Nanobody substitutions against a Bruchini lipocalin-family protein

The target was a lipocalin/cytosolic fatty-acid binding domain-containing protein from Bruchini, possibly a single domain of it.

Target sequence: MVQIAGKYKLEKHENFLELLKQQGVPEEHAKFANEDKPVLTIEVNGDKIKMTTSESKTKNSVIEYQLGKSIEETITSDHKLNSTAKLDGTTLTIESTAAEGGAKVLTRVYTFTETGLEVIARITRGGSTTEAKHIYKRL

Starting nanobody, numbered sequentially along the chain: QVQLQESGGGLVQAGGSLRLSCKASGIIFSKSAMTWYRQAPGKERELVALISINGSIRTVDSVKGRFTISRDNVQNTVYLEMNNLKPEDTAVYYCNAFDYETLKEYWGQGTQVTVSS

The predicted pose of the binder on its target:
Amino acid sequence: MVQIAGKYKLEKHENFLELLKQQGVPEEHAKFANEDKPVLTIEVNGDKIKMTTSESKTKNSVIEYQLGKSIEETITSDHKLNSTAKLDGTTLTIESTAAEGGAKVLTRVYTFTETGLEVIARITRGGSTTEAKHIYKRL
Amino acid sequence: QVQLQESGGGLVQAGGSLRLSCKASGIIFSKSAMTWYRQAPGKERELVALISINGSIRTVDSVKGRFTISRDNVQNTVYLEMNNLKPEDTAVYYCNAFDYETLKEYWGQGTQVTVSS
């Protein structure tokens, strides 16, 4: 049985360094962030999904999504997104649009398995799309 | 207004020690990764050491075991302890701050370190 709730330890990234550099992260800081192995804790309570990132070298966070409802998500102090989560079986999709203008800027697809979690993060900026994959092991 | 002010540089004989300091103001220090870079005459600026918000450290191989980075979040200061200095360590040393939440990077003016034989 595949469960969504649980703790997940990051094992590796794919194309994350390139994504960071394209987002304006200076090279040495991007390399350092690309080595990060945070813990993702997912709690499910009805239609609410709480995600906690901990043990990060760069940024710990807590956010709670309510399925089908838009919530404000702060990526940086200067940039806010409206994010809506949808769950279909064991796939959780979070679509994020710019708070002004409504353009889709970030898509995250969480694919849950019995042993882990794969997250594809897709960022669109200036007509270009960059994609990274994060591979977690279920703890 | 952001300011990163390096101090502690100077002239030292080979084998000697110096401690560099970089005091930060106008940033959220606890949310910033702090880095020392150096640039020798005629060379590109290079990483020396980095300390993250959770205290994780990266030090380049050429100075590993001789240089130690640390931070004091109460004093908003990052340090570089430099021991067993060699003439090839001669450079301008720059403090750098980067905030992963805002994607803003800041640089100090640099402090000269000169190691004589």

Every structure and effect described here came from prediction, not measurement.

The first variant put leucine in place of Asn54 in the nanobody's CDR2 loop, and computed binding stayed about level. The asparagine had hydrogen-bonded to the backbone of target Ser56, whereas leucine lay against target Thr58 and Lys59. Several nearby contacts shifted too, in what seemed an even trade. The starting design remained the running best.

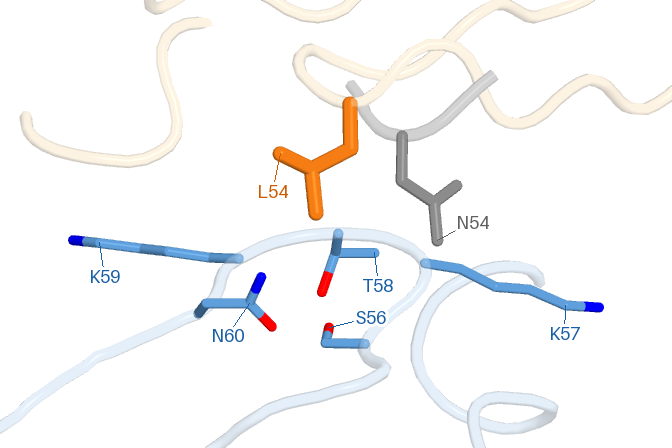
Leucine in place of Asn54 near target Ser56, Thr58 and Lys59, with the old side chain gray, the new one orange and target residues blue. In every panel, a dashed line is a polar contact in that particular model; the discussion ignores those that don't recur across predictions.

Lysine in place of Asn54, phenylalanine in place of Ile57 and tyrosine in place of Arg58 in CDR2, plus asparagine in place of Thr102 in CDR3, were predicted to weaken binding greatly. No reliable complex emerged. Arg58 had formed salt bridges with Glu28 and Glu35 on a target helix, so losing its charge was a plausible cause, though it was not tested alone.

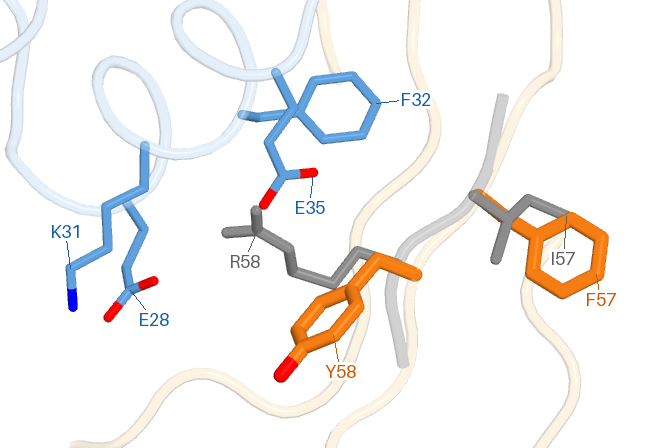
Tyrosine in place of Arg58 and phenylalanine in place of Ile57, overlaid on the earlier pose near target Glu28, Phe32 and Glu35.

Aspartate in place of the binder's Ser56, in CDR2, made little predicted difference. A simple contact with target Lys57 became a salt bridge, but the cost of pulling the charges away from water may have offset their attraction. The substitution was not kept.

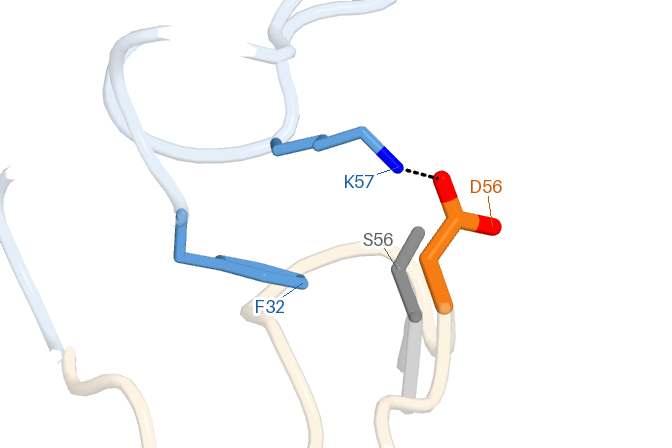
Aspartate in place of binder Ser56, with target Phe32 and Lys57.

With arginine in place of Glu101 in CDR3, computed binding was essentially unchanged. Glutamate had rested against target Lys59, while the arginine made a backbone-to-backbone hydrogen bond with target Asp78, and some CDR2 contacts rearranged. That tolerance of reversed charge suggested that Glu101 contributed little in the starting design, which stayed the running best.

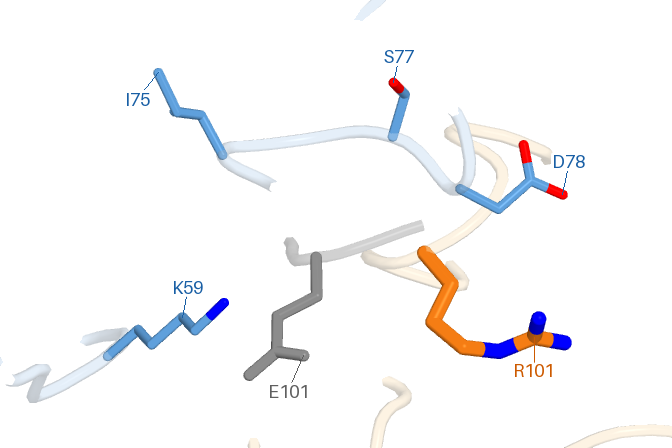
Arginine in place of Glu101, with target Lys59, Ser77 and Asp78.

Leucine in place of Thr102 in CDR3 was expected neither to help nor to hurt. Threonine had only grazed target Thr76 and Ser77. Leucine made fuller contact with Ser77, but a small polar residue probably offered it little hydrophobic surface to bury, and threonine was retained.

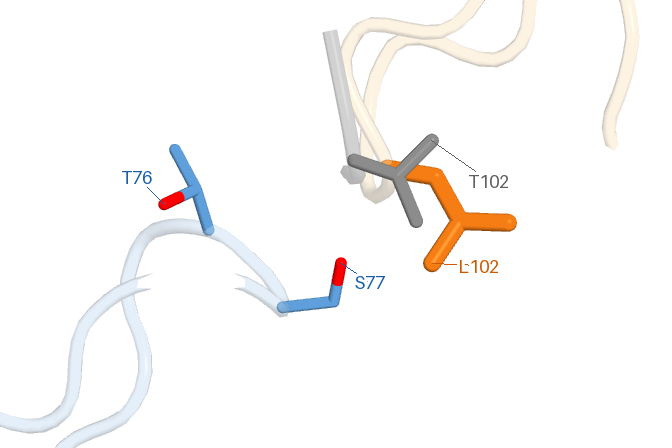
Leucine in place of Thr102, with target Thr76 and Ser77.

Isoleucine in place of Phe98 in CDR3 sent computed binding sharply down. The phenyl ring had sat against target Val25, Pro26 and His29, where a loop meets a helix, and without it the nanobody could not be placed with confidence. Because isoleucine is also hydrophobic, the site appeared to need the reach or flat face of the ring.

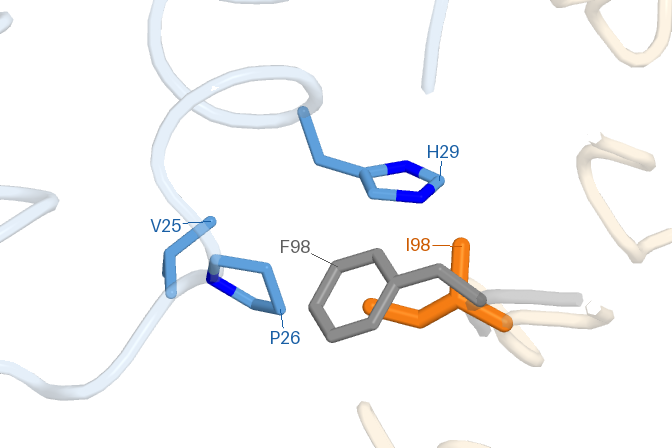
Isoleucine in place of Phe98, with target Val25, Pro26 and His29.

Threonine in place of Asn96, at the start of CDR3, was computed to be neutral and was not adopted. The hydrogen bond to target His29 disappeared, while binder Leu50 gained contact with that histidine and binder Ile53 with target Lys59. Either the bond was worth little or these contacts compensated.

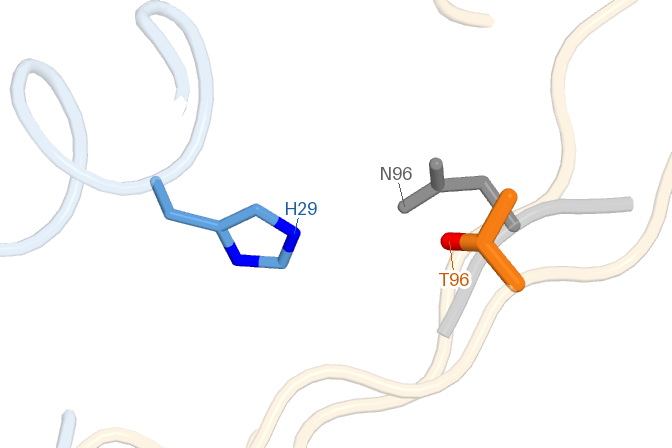
Threonine in place of Asn96, with target His29.

A variant with valine in place of Ser52 in CDR2 and, in CDR3, lysine in place of Phe98, proline in place of Tyr100 and phenylalanine in place of Leu103 was expected to be a far weaker binder. It had no dependable binding orientation. Ser52 had touched target Phe32 and Lys57, and Tyr100 had hydrogen-bonded to the backbone of target His29. Losing the Phe98 ring might have been enough, but the other substitutions could have contributed.

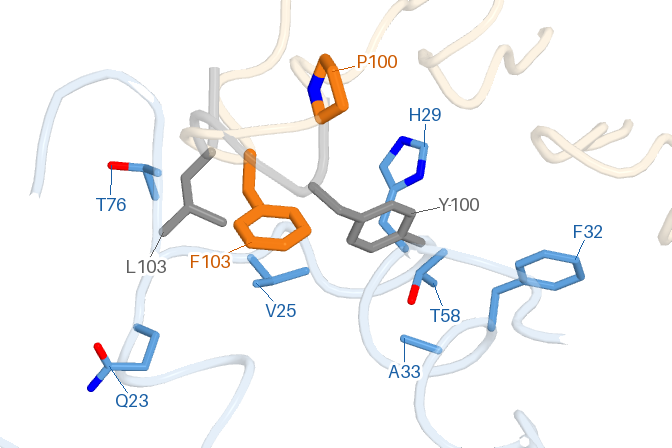
Proline in place of Tyr100 and phenylalanine in place of Leu103, overlaid on the earlier pose near target Val25, His29, Ala33 and Thr76.

Valine in place of Ile53 in CDR2, together with leucine in place of Tyr100, serine in place of Glu101 and glycine in place of Leu103 in CDR3, left computed binding about where it was. All four new residues merely brushed the target, and the tyrosine's contacts with target His29, Ala33 and Thr58 were gone. Binder Thr35 and Leu50 picked up contacts with His29, perhaps making up the loss. The running best did not change.

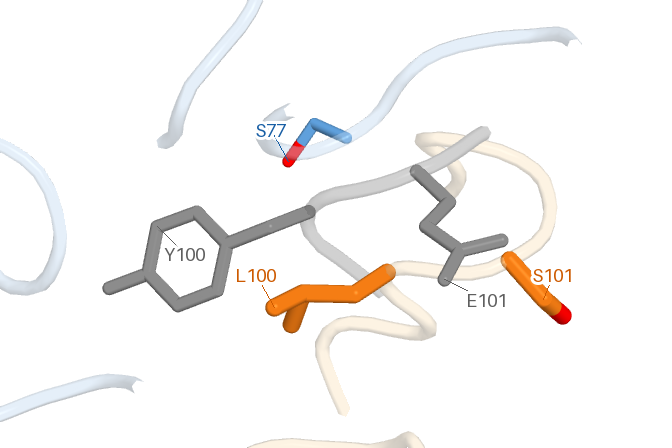
Leucine in place of Tyr100 and serine in place of Glu101 near target Ser77, with the old binder overlaid on the new pose.

Across the three CDRs, glutamine in place of Thr35, aspartate in place of Arg58, serine in place of Phe98 and phenylalanine in place of Glu105 were computed to be highly unfavorable. The prediction settled on no trustworthy complex. Likely reasons included the missing ring at position 98 and a negative charge facing target Glu28 and Glu35, although their shares could not be separated.

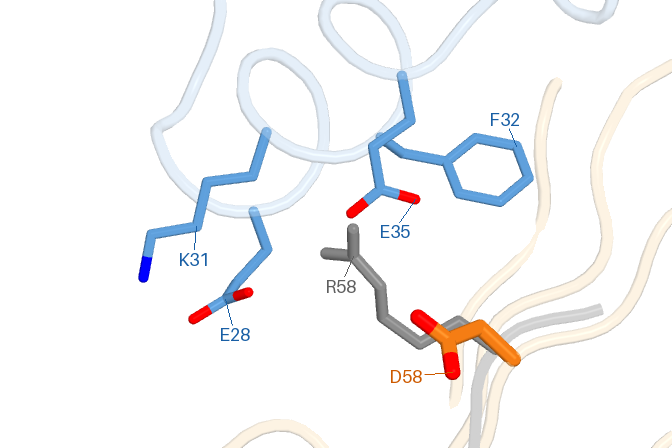
Aspartate in place of Arg58, overlaid on the earlier pose near target Glu28, Lys31, Phe32 and Glu35.

Serine in place of Ile53, leucine in place of Asn54 and alanine in place of Ser56 in CDR2, with aspartate in place of Glu101 in CDR3, were predicted to strengthen binding. Ser53 hydrogen-bonded to the backbone of target Thr58, Leu54 lay along the target loop from Lys57 to Lys59, and Ala56 met target Phe32 and Lys57. Asp101 formed a salt bridge with target Lys59 and a backbone hydrogen bond with target Ser77.

Leu54 alone had been neutral, so the gain presumably came from the others or from the combination, which engaged the lysine-bearing loop through both packing and charge. This variant became the running best, and all four substitutions were carried forward.

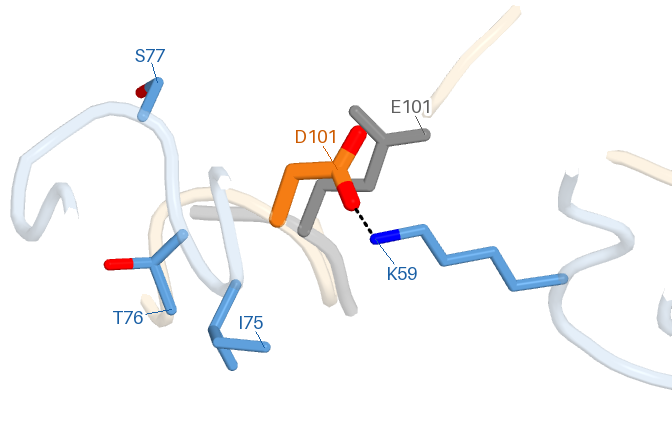
Aspartate in place of Glu101, with target Lys59, Thr76 and Ser77.

On that background, aspartate in place of Ile28 in CDR1, asparagine in place of both Ser53 and Leu54, and glutamate in place of Asp101 were expected to hurt. Position 53 lost its hydrogen bond, position 54 traded its packing for the old bond to target Ser56, and position 101 lost its salt bridge. Binder position 28 had no lasting target contact either way. A looser hold on the target loop around Lys59 was a reasonable explanation, and the set was dropped.

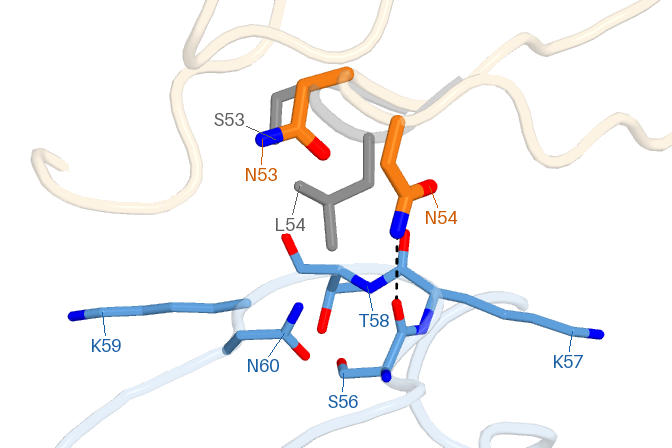
Asparagine in place of both Leu54 and Ser53, with target Ser56 through Asn60.

With tyrosine in place of Ser32 in CDR1, computed binding went up. The contacts did not explain why: neither residue consistently touched the target, and binder Leu54 even lost its contact with target Lys57. Tyr32 joined the running best.

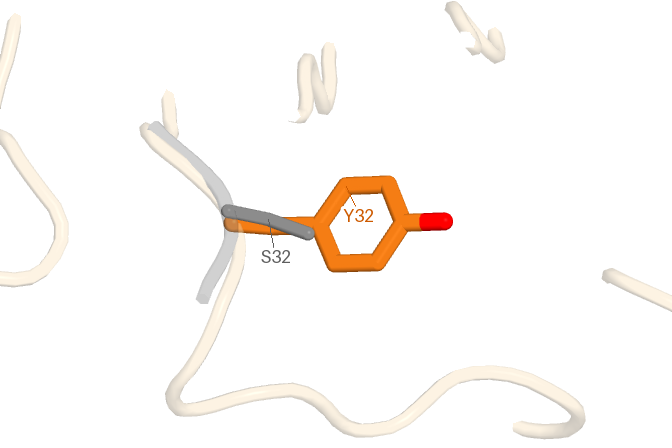
Tyrosine in place of Ser32, with no target residue near enough to draw.

Glutamine in place of Thr35 in CDR1, valine in place of Ser52 in CDR2, and arginine in place of Phe98 and tyrosine in place of Thr102 in CDR3 were predicted to weaken binding severely. The variant had no convincing placement on the target and was set aside. In the running best, Thr35 had hydrogen-bonded to target His29 and Ser52 to the backbone of target Lys57, while Thr102 had hardly reached target Ser77 and Asp78. The loss of the Phe98 ring was again a likely cause, though the other substitutions may have added to it.

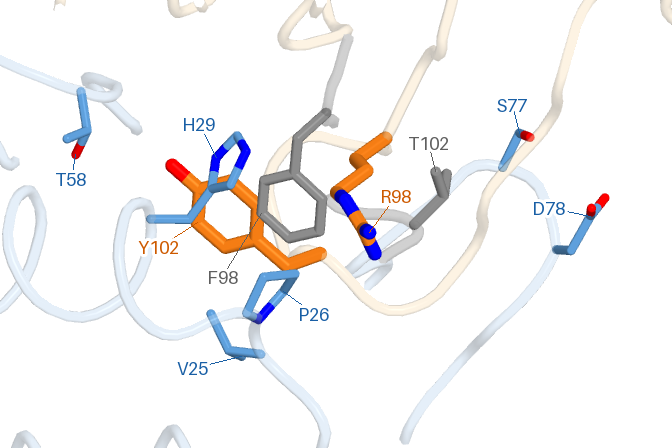
Arginine in place of Phe98 and tyrosine in place of Thr102, with target Val25, Pro26, His29, Ser77 and Asp78.

Proline in place of Ser53, aspartate in place of Gly55 and serine in place of Ala56 in CDR2, plus glutamate in place of Asp101, had no clear effect on predicted binding. Position 53 only skimmed target Thr58 before and after, position 55 made no stable contact, and position 56 still met target Phe32 and Lys57. This time glutamate kept the salt bridge to target Lys59, suggesting that either acid could serve. These substitutions were not kept.

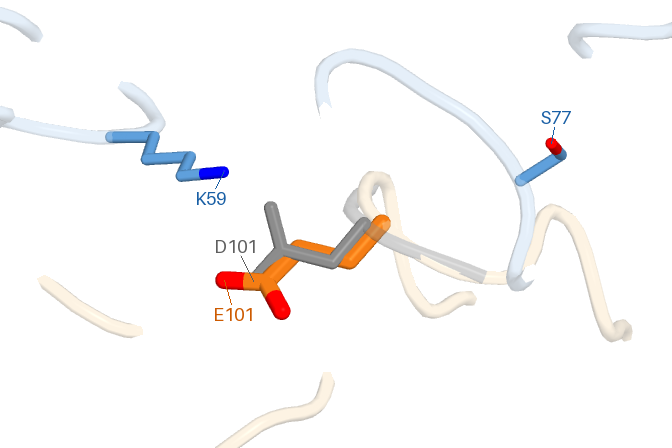
Glutamate in place of Asp101, with target Lys59 and Ser77.

The best design overall carried Tyr32, Ser53, Leu54, Ala56 and Asp101. Its modelled interface was confident, and it was expected to be a much stronger binder than the starting nanobody.

Final sequence: QVQLQESGGGLVQAGGSLRLSCKASGIIFSKYAMTWYRQAPGKERELVALISSLGAIRTVDSVKGRFTISRDNVQNTVYLEMNNLKPEDTAVYYCNAFDYDTLKEYWGQGTQVTVSS

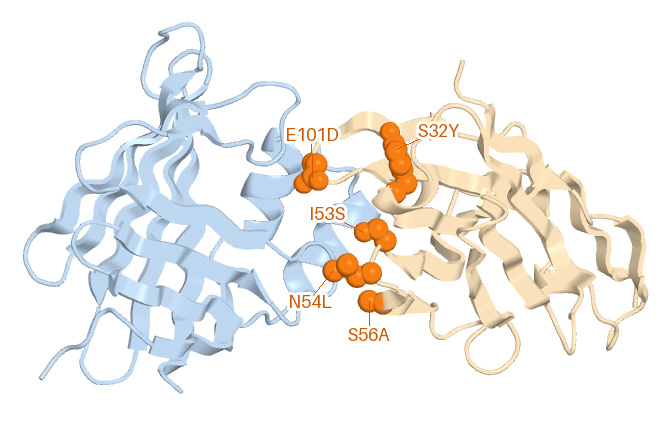
The final complex, with the target pale blue, the binder pale orange and side chains that differ from the start as orange spheres.

Above all, the predictions favored phenylalanine at binder position 98, set against target Val25, Pro26 and His29. Every variant lacking it fared far worse, even with isoleucine as the only change. In the best design, the binder's polar Thr35 and Asn96 and its bulkier Leu50 and Tyr100 also surrounded His29, although Asn96 and Tyr100 appeared replaceable. Binder Arg58 seemed worth keeping beside the acidic target helix, but it was only replaced in combinations, and in the final complex it contacted target Phe32 without its original salt bridges.

Along the target loop from Lys57 to Lys59, the predictions favored a combination of small residues at binder positions 53 and 56, leucine at 54 and an acid at 101 that reached Lys59. They also favored tyrosine at binder position 32, for unexplained reasons. They gave no reward for a lone new salt bridge at position 56 or extra hydrophobic bulk at 102, and they argued against removing the ring at 98 or, less certainly, the positive charge at 58.